Researcher: The target is a DUF6916 domain-containing protein from Alphaproteobacteria, possibly just one domain of it, and the binder is a nanobody.

Target: MNERLLQIEDFKPHVGEIVRFKGTRFAFPLDRIISDRRRLPKGAKRRPFILIFRGAKEREHLPDGIYECEIEGGPTHQIYVNPIHTPEPEWQEYQAVFT

Starting design: EVQLVESGGGLVQAGDSLRLSCTASGRTVSDDSMAWFRQAPGKEREFVSVIDIEFGYIDYADSVRGRFSISADSAKNTVYLQMNSLKPEDTAVYYCAVNTGYIRLGRPGPRDYDHWGQGTQVTVSS

Computed backbone of the complex, before any changes:
Amino acid sequence: MNERLLQIEDFKPHVGEIVRFKGTRFAFPLDRIISDRRRLPKGAKRRPFILIFRGAKEREHLPDGIYECEIEGGPTHQIYVNPIHTPEPEWQEYQAVFT
Amino acid sequence: EVQLVESGGGLVQAGDSLRLSCTASGRTVSDDSMAWFRQAPGKEREFVSVIDIEFGYIDYADSVRGRFSISADSAKNTVYLQMNSLKPEDTAVYYCAVNTGYIRLGRPGPRDYDHWGQGTQVTVSS
Repeated sequence: MNERLLQIEDFKPHVGEIVRFKGTRFAFPLDRIISDRRRLPKGAKRRPFILIFRGAKEREHLPDGIYECEIEGGPTHQIYVNPIHTPEPEWQEYQAVFT
Repeated sequence: EVQLVESGGGLVQAGDSLRLSCTASGRTVSDDSMAWFRQAPGKEREFVSVIDIEFGYIDYADSVRGRFSISADSAKNTVYLQMNSLKPEDTAVYYCAVNTGYIRLGRPGPRDYDHWGQGTQVTVSS
């Protein structure tokens, strides 16, 4: 079976579940998924979406990079993830953007 | 122009039920992420429940899960919050909010919503 382009539906059932970033000590819940409800741009291969992961603020953070992301009890995906500005001092959020 | 009107609040006793309504105009409830928030005196607005009909998403704050139920009636352009087994701790002004143009799956905060209703008071006496 050929790998298909990841869609919002691939992550929707896993909102709130812990995602492990393999090869690192980091694991965070998938806090939310954000997408634009508007019409898809001409030539778009999928509806764009953003995964937001939320972890406790620590001295170290997950550096930006490509990680094998394992959903607890579920599939593993190779995903580019980066930290984002997080105004709340107790949290550090990370995004994965799928265009 | 988006307008949200909450109704159904009141004074009840612990253990009672209430049904809140949020009627939208300027938007169709099935096209947006609709949420209920509440604010007790001296506290910040806190998330209660969210519904996104198009993407089949419903969620609740832990403090209300199992007692509150969110639903929608697209024909009336209205979102409901059924509140059962009410406790004094549920006393607050309840606000309906909408996030236009975004699909949002996950527990939202108040910053994620751009349109709010005026609120309806719910008071639960012991």

How does the nanobody sit?

Modeller: Every structure and effect on binding here comes from a computational prediction, not a measurement. Numbering is sequential along each chain, with no antibody scheme.

In the binder's CDR3 loop, Ile103 and Leu105 form backbone-to-backbone hydrogen bonds with Ser35 and Ile33 of a target strand, while binder Tyr102 rests on the strand's Ile34. Arg37, in a target loop, makes salt bridges with CDR2's Asp52 and Glu54 and a backbone hydrogen bond with CDR1's Asp31. This design is our first reference, and any variant that improves on the reference replaces it.

Researcher: What would you expect arginine 104 to glutamine plus leucine 105 to isoleucine, both in CDR3, to do to binding?

Modeller: The prediction is stronger binding, so this becomes the reference. Gln104 still lies against target Arg32, but without the old pairing of positive charges. Ile105 keeps the backbone bond and its contacts with target Ile8 and Lys12, trading packing against Ile33 for Val15. Binder Arg107 gains a salt bridge with target Asp31, though it also nears the positive Arg54. Relieved repulsion may contribute, but neither mutation can be credited alone.

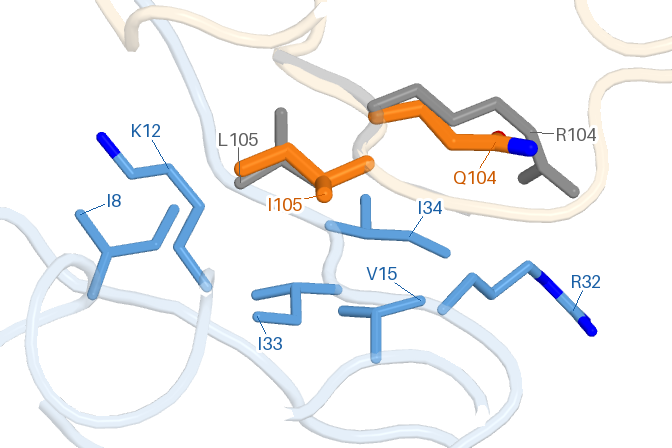
Arginine 104 to glutamine and leucine 105 to isoleucine, with old side chains gray, new ones orange, and target residues including Lys12, Val15, Arg32 and Ile33 blue. The close-ups each come from a single predicted structure, whose polar contacts are dashed; some don't hold up in repeat predictions, and the text doesn't count them.

Researcher: Is glycine 106 to arginine, in CDR3, likely to hurt the interaction?

Modeller: Yes, it is predicted to hurt badly. Gly106 only grazes target Val15, Asp31 and Arg32, and with arginine the nanobody cannot be placed reliably. There may be no room for a large side chain, or the loop may need glycine's backbone flexibility.

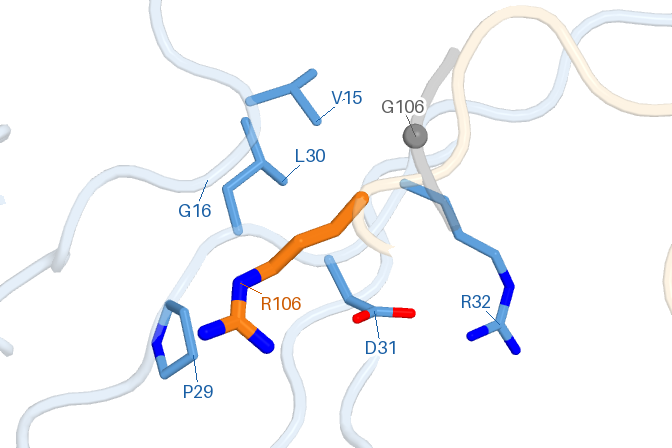
Glycine 106 to arginine, beside target Val15, Asp31 and Arg32.

Researcher: Isoleucine 105 to tyrosine would impair recognition of the target. True?

Modeller: True, predicted recognition falls sharply. Ile105 nestles among target Ile8, Lys12 and Val15, whereas tyrosine yields no dependable complex. Its ring is plausibly too bulky for a spot that accommodates leucine and isoleucine.

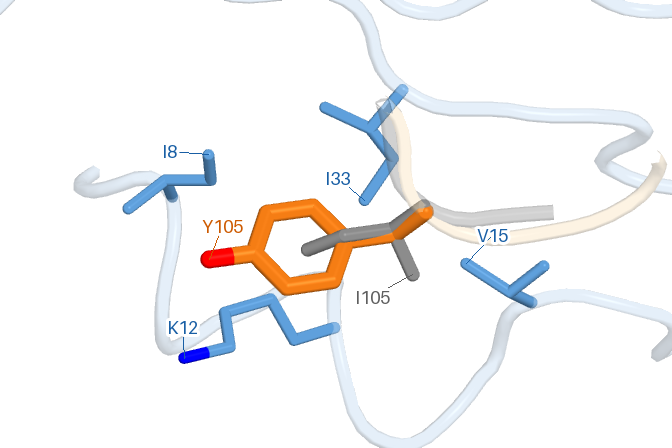
Isoleucine 105 to tyrosine, with target Ile8, Lys12, Val15 and Ile33.

Researcher: What should aspartate 52 to threonine, in CDR2, do to binding strength?

Modeller: It is expected to weaken it, so Asp52 stays. Neutral threonine loses the salt bridge to target Arg37 and finds no lasting contact instead. Binder Ile103 also loses its packing against target Ser35, and binder Arg107 its bridge to target Asp31, suggesting that Asp52 helps position the wider interface.

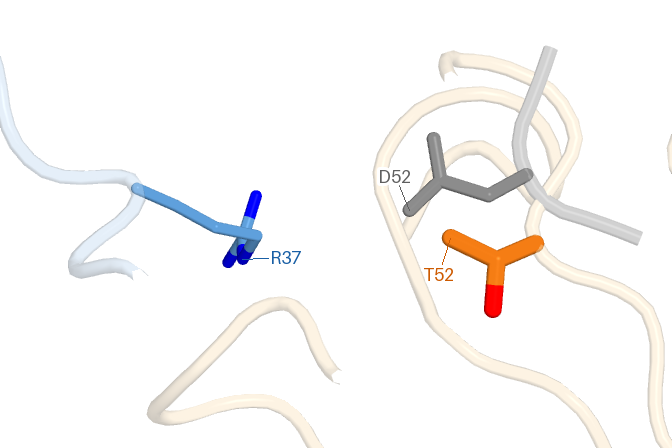
Aspartate 52 to threonine, with target Arg37.

Researcher: Would aspartate 32 to glutamate in CDR1, together with glycine 106 to tyrosine, harm the interaction?

Modeller: Yes, the predicted harm is large. Binder Asp32 only brushes target Arg37, and Gly106 lightly meets the target strand. With both replaced, no trustworthy arrangement emerges. Losing glycine is a plausible cause, but this variant doesn't separate the mutations.

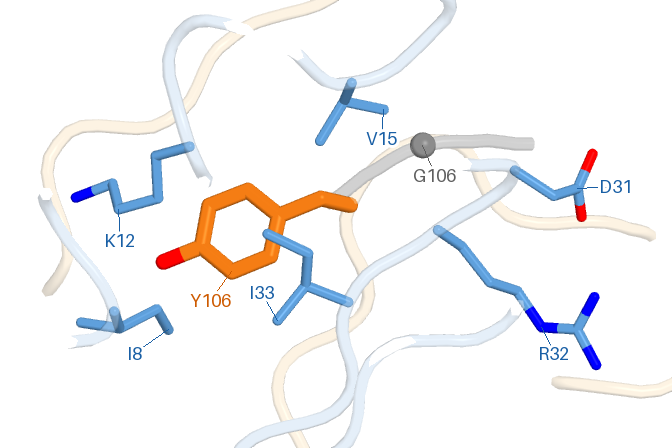
Glycine 106 to tyrosine, near target Val15, Asp31, Arg32 and Ile33.

Researcher: Serine 33 to aspartate in CDR1, combined with isoleucine 105 to tyrosine, would impair recognition. Is that so?

Modeller: It is, and severely, in the prediction. Binder Ser33 sits at the fringe of target Arg37, where an acid might seem welcome, but the complex is too uncertain to read. Tyr105 was already very damaging alone, so we learn little about Asp33.

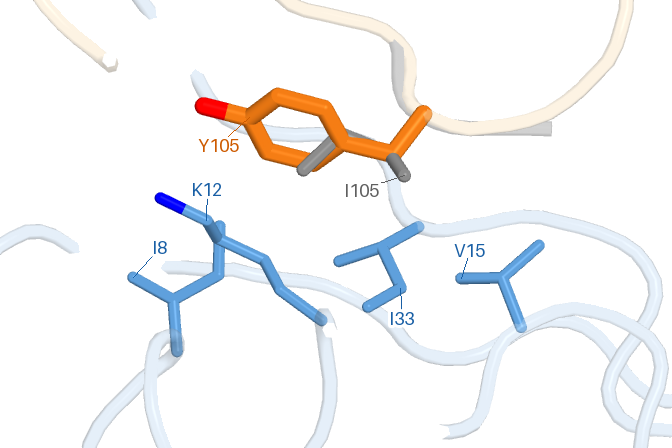
Isoleucine 105 to tyrosine in this pair, among target Ile8, Lys12, Val15 and Ile33.

Researcher: How would tyrosine 102 to tryptophan and arginine 107 to asparagine, both in CDR3, affect binding?

Modeller: They are predicted to strengthen it, and both enter the reference. Tyr102 was by now only skimming target Ile34, and the broader tryptophan ring settles against it. Asn107 replaces the salt bridge to target Asp31 with a hydrogen bond and removes a positive charge near target Arg54. Binder Ser33 also gains a hydrogen bond to target Arg37. Better packing, less repulsion or both could be responsible.

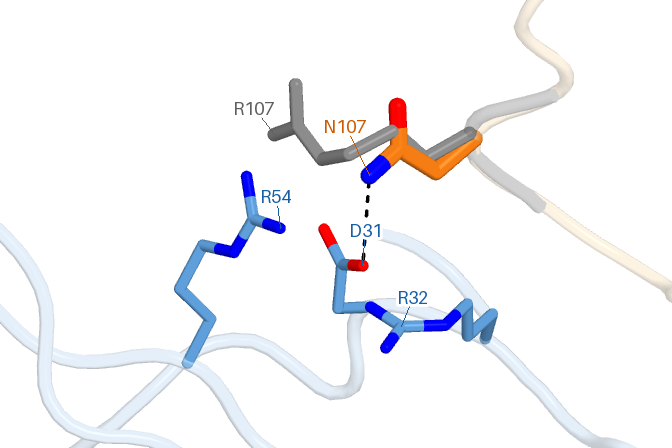
Arginine 107 to asparagine, with target Asp31, Arg32 and Arg54.

Researcher: Is glycine 106 to glutamine likely to damage the interaction?

Modeller: Yes, the computed result is far worse. Glycine's faint contacts with target Val15, Asp31 and Arg32 give way to an unreliable placement. Glutamine is neutral, so size or backbone shape explains this position better than charge does.

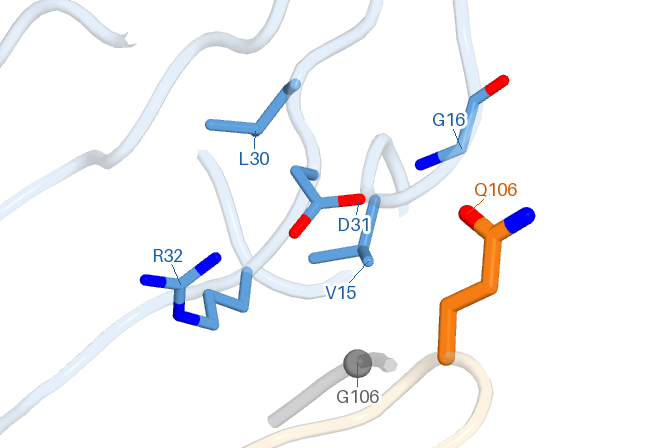
Glycine 106 to glutamine, beside target Val15, Asp31 and Arg32.

Researcher: True or false: isoleucine 103 to tyrosine, in CDR3, would impair recognition.

Modeller: False; predicted recognition holds about steady, and the reference keeps isoleucine. Tyrosine preserves the backbone bond and packing with target Ser35, which may be what matters here. Target Arg37 loses its packing with this position and its hydrogen bond to binder Ser33, while binder Ile105 gains packing against target Ile33.

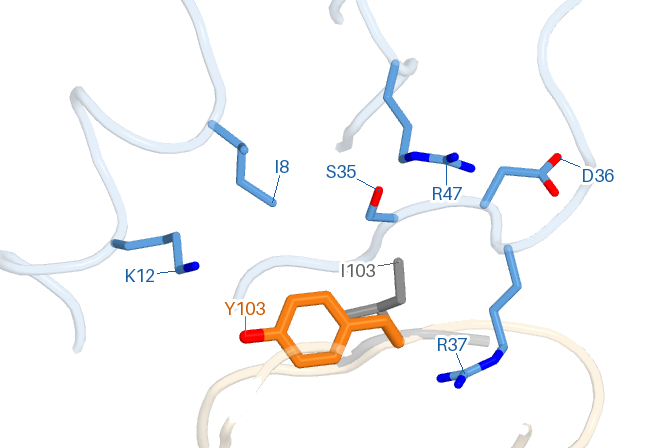
Isoleucine 103 to tyrosine, with target residues including Ser35, Asp36 and Arg37.

Researcher: What, if anything, would glycine 101 to asparagine do in CDR3?

Modeller: Modelled binding improves, so Asn101 joins the reference. Both residues make only glancing contact with target Arg37, and the contacts don't explain the gain.

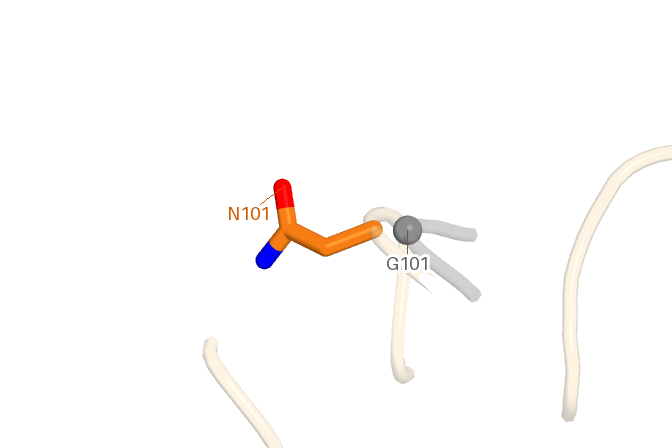
Glycine 101 to asparagine, with no target residue close enough to draw.

Researcher: Would phenylalanine 55 to glutamine, in CDR2, hurt the interaction?

Modeller: No, it is predicted to help, and it is carried forward. In the reference, Phe55 leans on target Arg37 and Arg47. Gln55 instead hydrogen-bonds to Lys12 in a target helix, through both backbone and side chain. An amide suits lysine's charged tip, which may explain the gain. Meanwhile binder Gln104 picks up target Ile34, and binder Ile105 loses its packing against target Ile8.

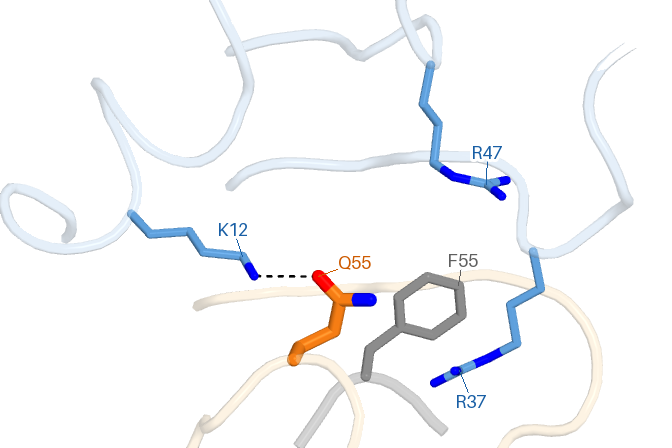
Phenylalanine 55 to glutamine, with target Lys12, Arg37 and Arg47.

Researcher: Serine 33 to tyrosine with asparagine 107 to glutamine would impair recognition. True?

Modeller: True, a large loss is predicted, with no credible placement. Binder Ser33 has only marginal contact with target Arg37 at this stage, while Asn107 hydrogen-bonds to target Asp31. The ring could crowd the interface, or the longer amide could misalign that bond.

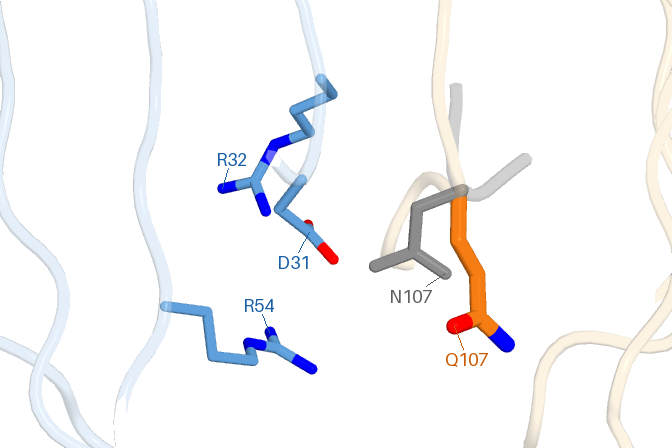
Asparagine 107 to glutamine, with target Asp31, Arg32 and Arg54.

Researcher: What do you expect from glycine 106 to arginine paired with asparagine 107 to serine?

Modeller: Much weaker predicted binding. The reference has Gly106 beside the target strand and Asn107 bonded to its Asp31, but this variant has no dependable arrangement. Arg106 was very damaging alone, and a smaller neighbour doesn't rescue it.

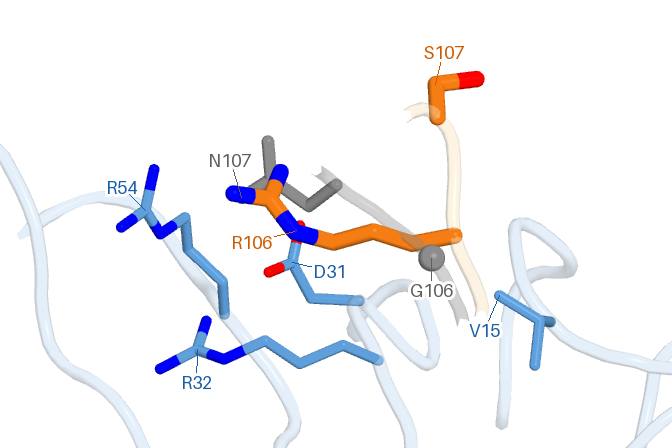
Glycine 106 to arginine and asparagine 107 to serine, with target Val15, Asp31, Arg32 and Arg54.

Researcher: Is glutamate 54 to glutamine, in CDR2, likely to hurt?

Modeller: No, the modelled interaction stays about the same, and Glu54 remains. Its initial salt bridge to target Arg37 has already faded to a slight touch, which glutamine matches. The charge therefore seems dispensable here.

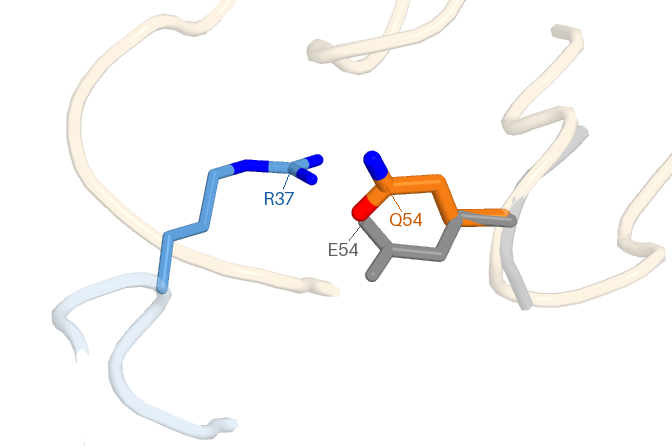
Glutamate 54 to glutamine, with target Arg37.

Researcher: Glutamine 104 to valine plus glycine 106 to tryptophan would impair recognition. Does that hold?

Modeller: It does; predicted recognition is far poorer. The nanobody shifts, with CDR3 apparently slipping by one residue. Val104 leaves glutamine's place against target Arg32 and Ile34 to bond with the Ser35 backbone. Trp106 bonds to target Ile33 and lies against Ile8 and Lys12, much as position 105 once did. Despite new contacts, binder Gln55 loses target Lys12 and binder Trp102 loses target Ile34. Perhaps the loop moves because tryptophan cannot fit glycine's place, though valine may contribute.

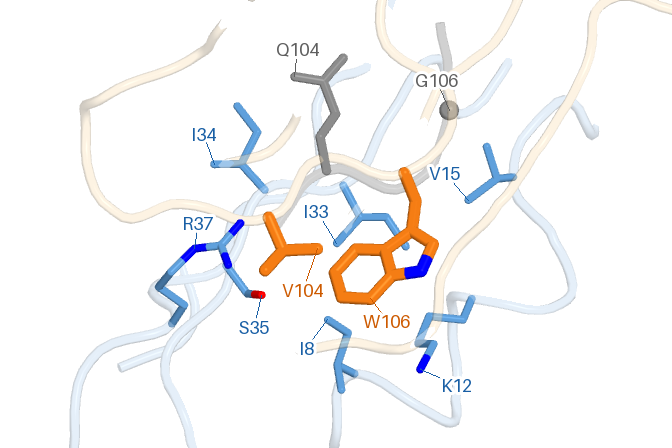
Glutamine 104 to valine and glycine 106 to tryptophan, with target Ile8, Lys12, Ile33, Ser35 and Arg37.

Researcher: What would the binder's aspartate 31 to serine, in CDR1, do to binding strength?

Modeller: Essentially nothing is predicted to change, so aspartate stays. Either residue makes the backbone hydrogen bond to target Arg37, suggesting that the acid is unnecessary.

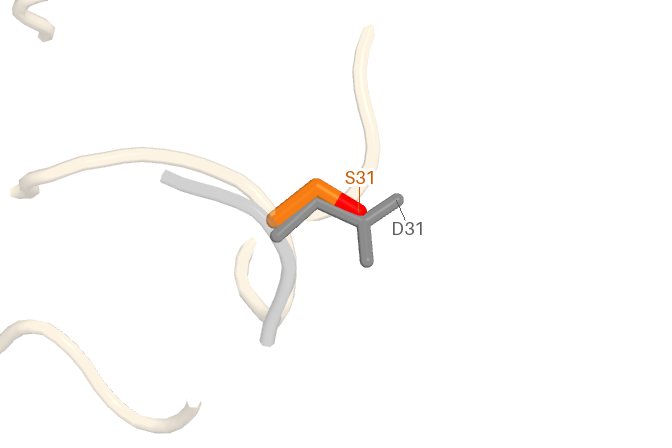
Binder aspartate 31 to serine, with no target residue close enough to draw.

Researcher: Which design is best overall?

Modeller: The reference carrying Gln55, Asn101, Trp102, Gln104, Ile105 and Asn107. Its predicted binding is far better than the starting design's, and its interface is modelled with confidence.

Final design: EVQLVESGGGLVQAGDSLRLSCTASGRTVSDDSMAWFRQAPGKEREFVSVIDIEQGYIDYADSVRGRFSISADSAKNTVYLQMNSLKPEDTAVYYCAVNTNWIQIGNPGPRDYDHWGQGTQVTVSS

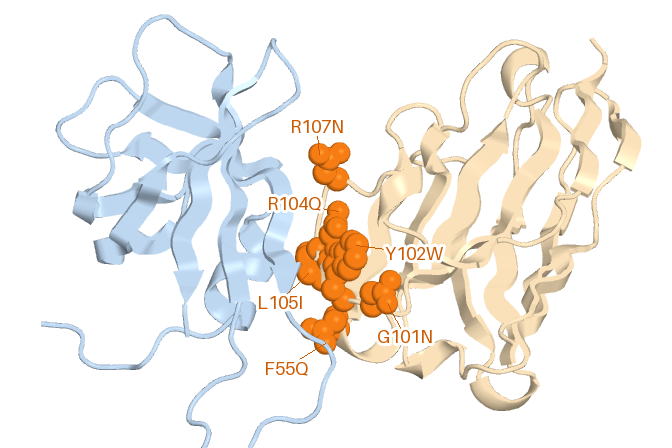
The whole final complex, with the target pale blue, the binder pale orange and side chains that differ from the start as orange spheres.

Researcher: What does this target want from a binder?

Modeller: The predictions favor a CDR3 whose positions 103 and 105 pair with the backbone of target Ser35 and Ile33. Position 103 accepts isoleucine or tyrosine, 105 suits a branched aliphatic side chain, and 106 is best left as glycine. Around them, the favored design has tryptophan at 102 against target Ile34, and neutral amides at 104 and 107 facing target Arg32 and Asp31, although those mutations came in pairs.

In CDR2, the predictions favor aspartate at 52 for target Arg37 and glutamine at 55 for target Lys12. Binder Asn101 helps for unclear reasons, while the acids at binder positions 31 and 54 each appear optional. The things to avoid are a large side chain at 106, a bulky ring at 105, losing the acid at 52 and, more tentatively, positive charges beside target Arg32 and Arg54.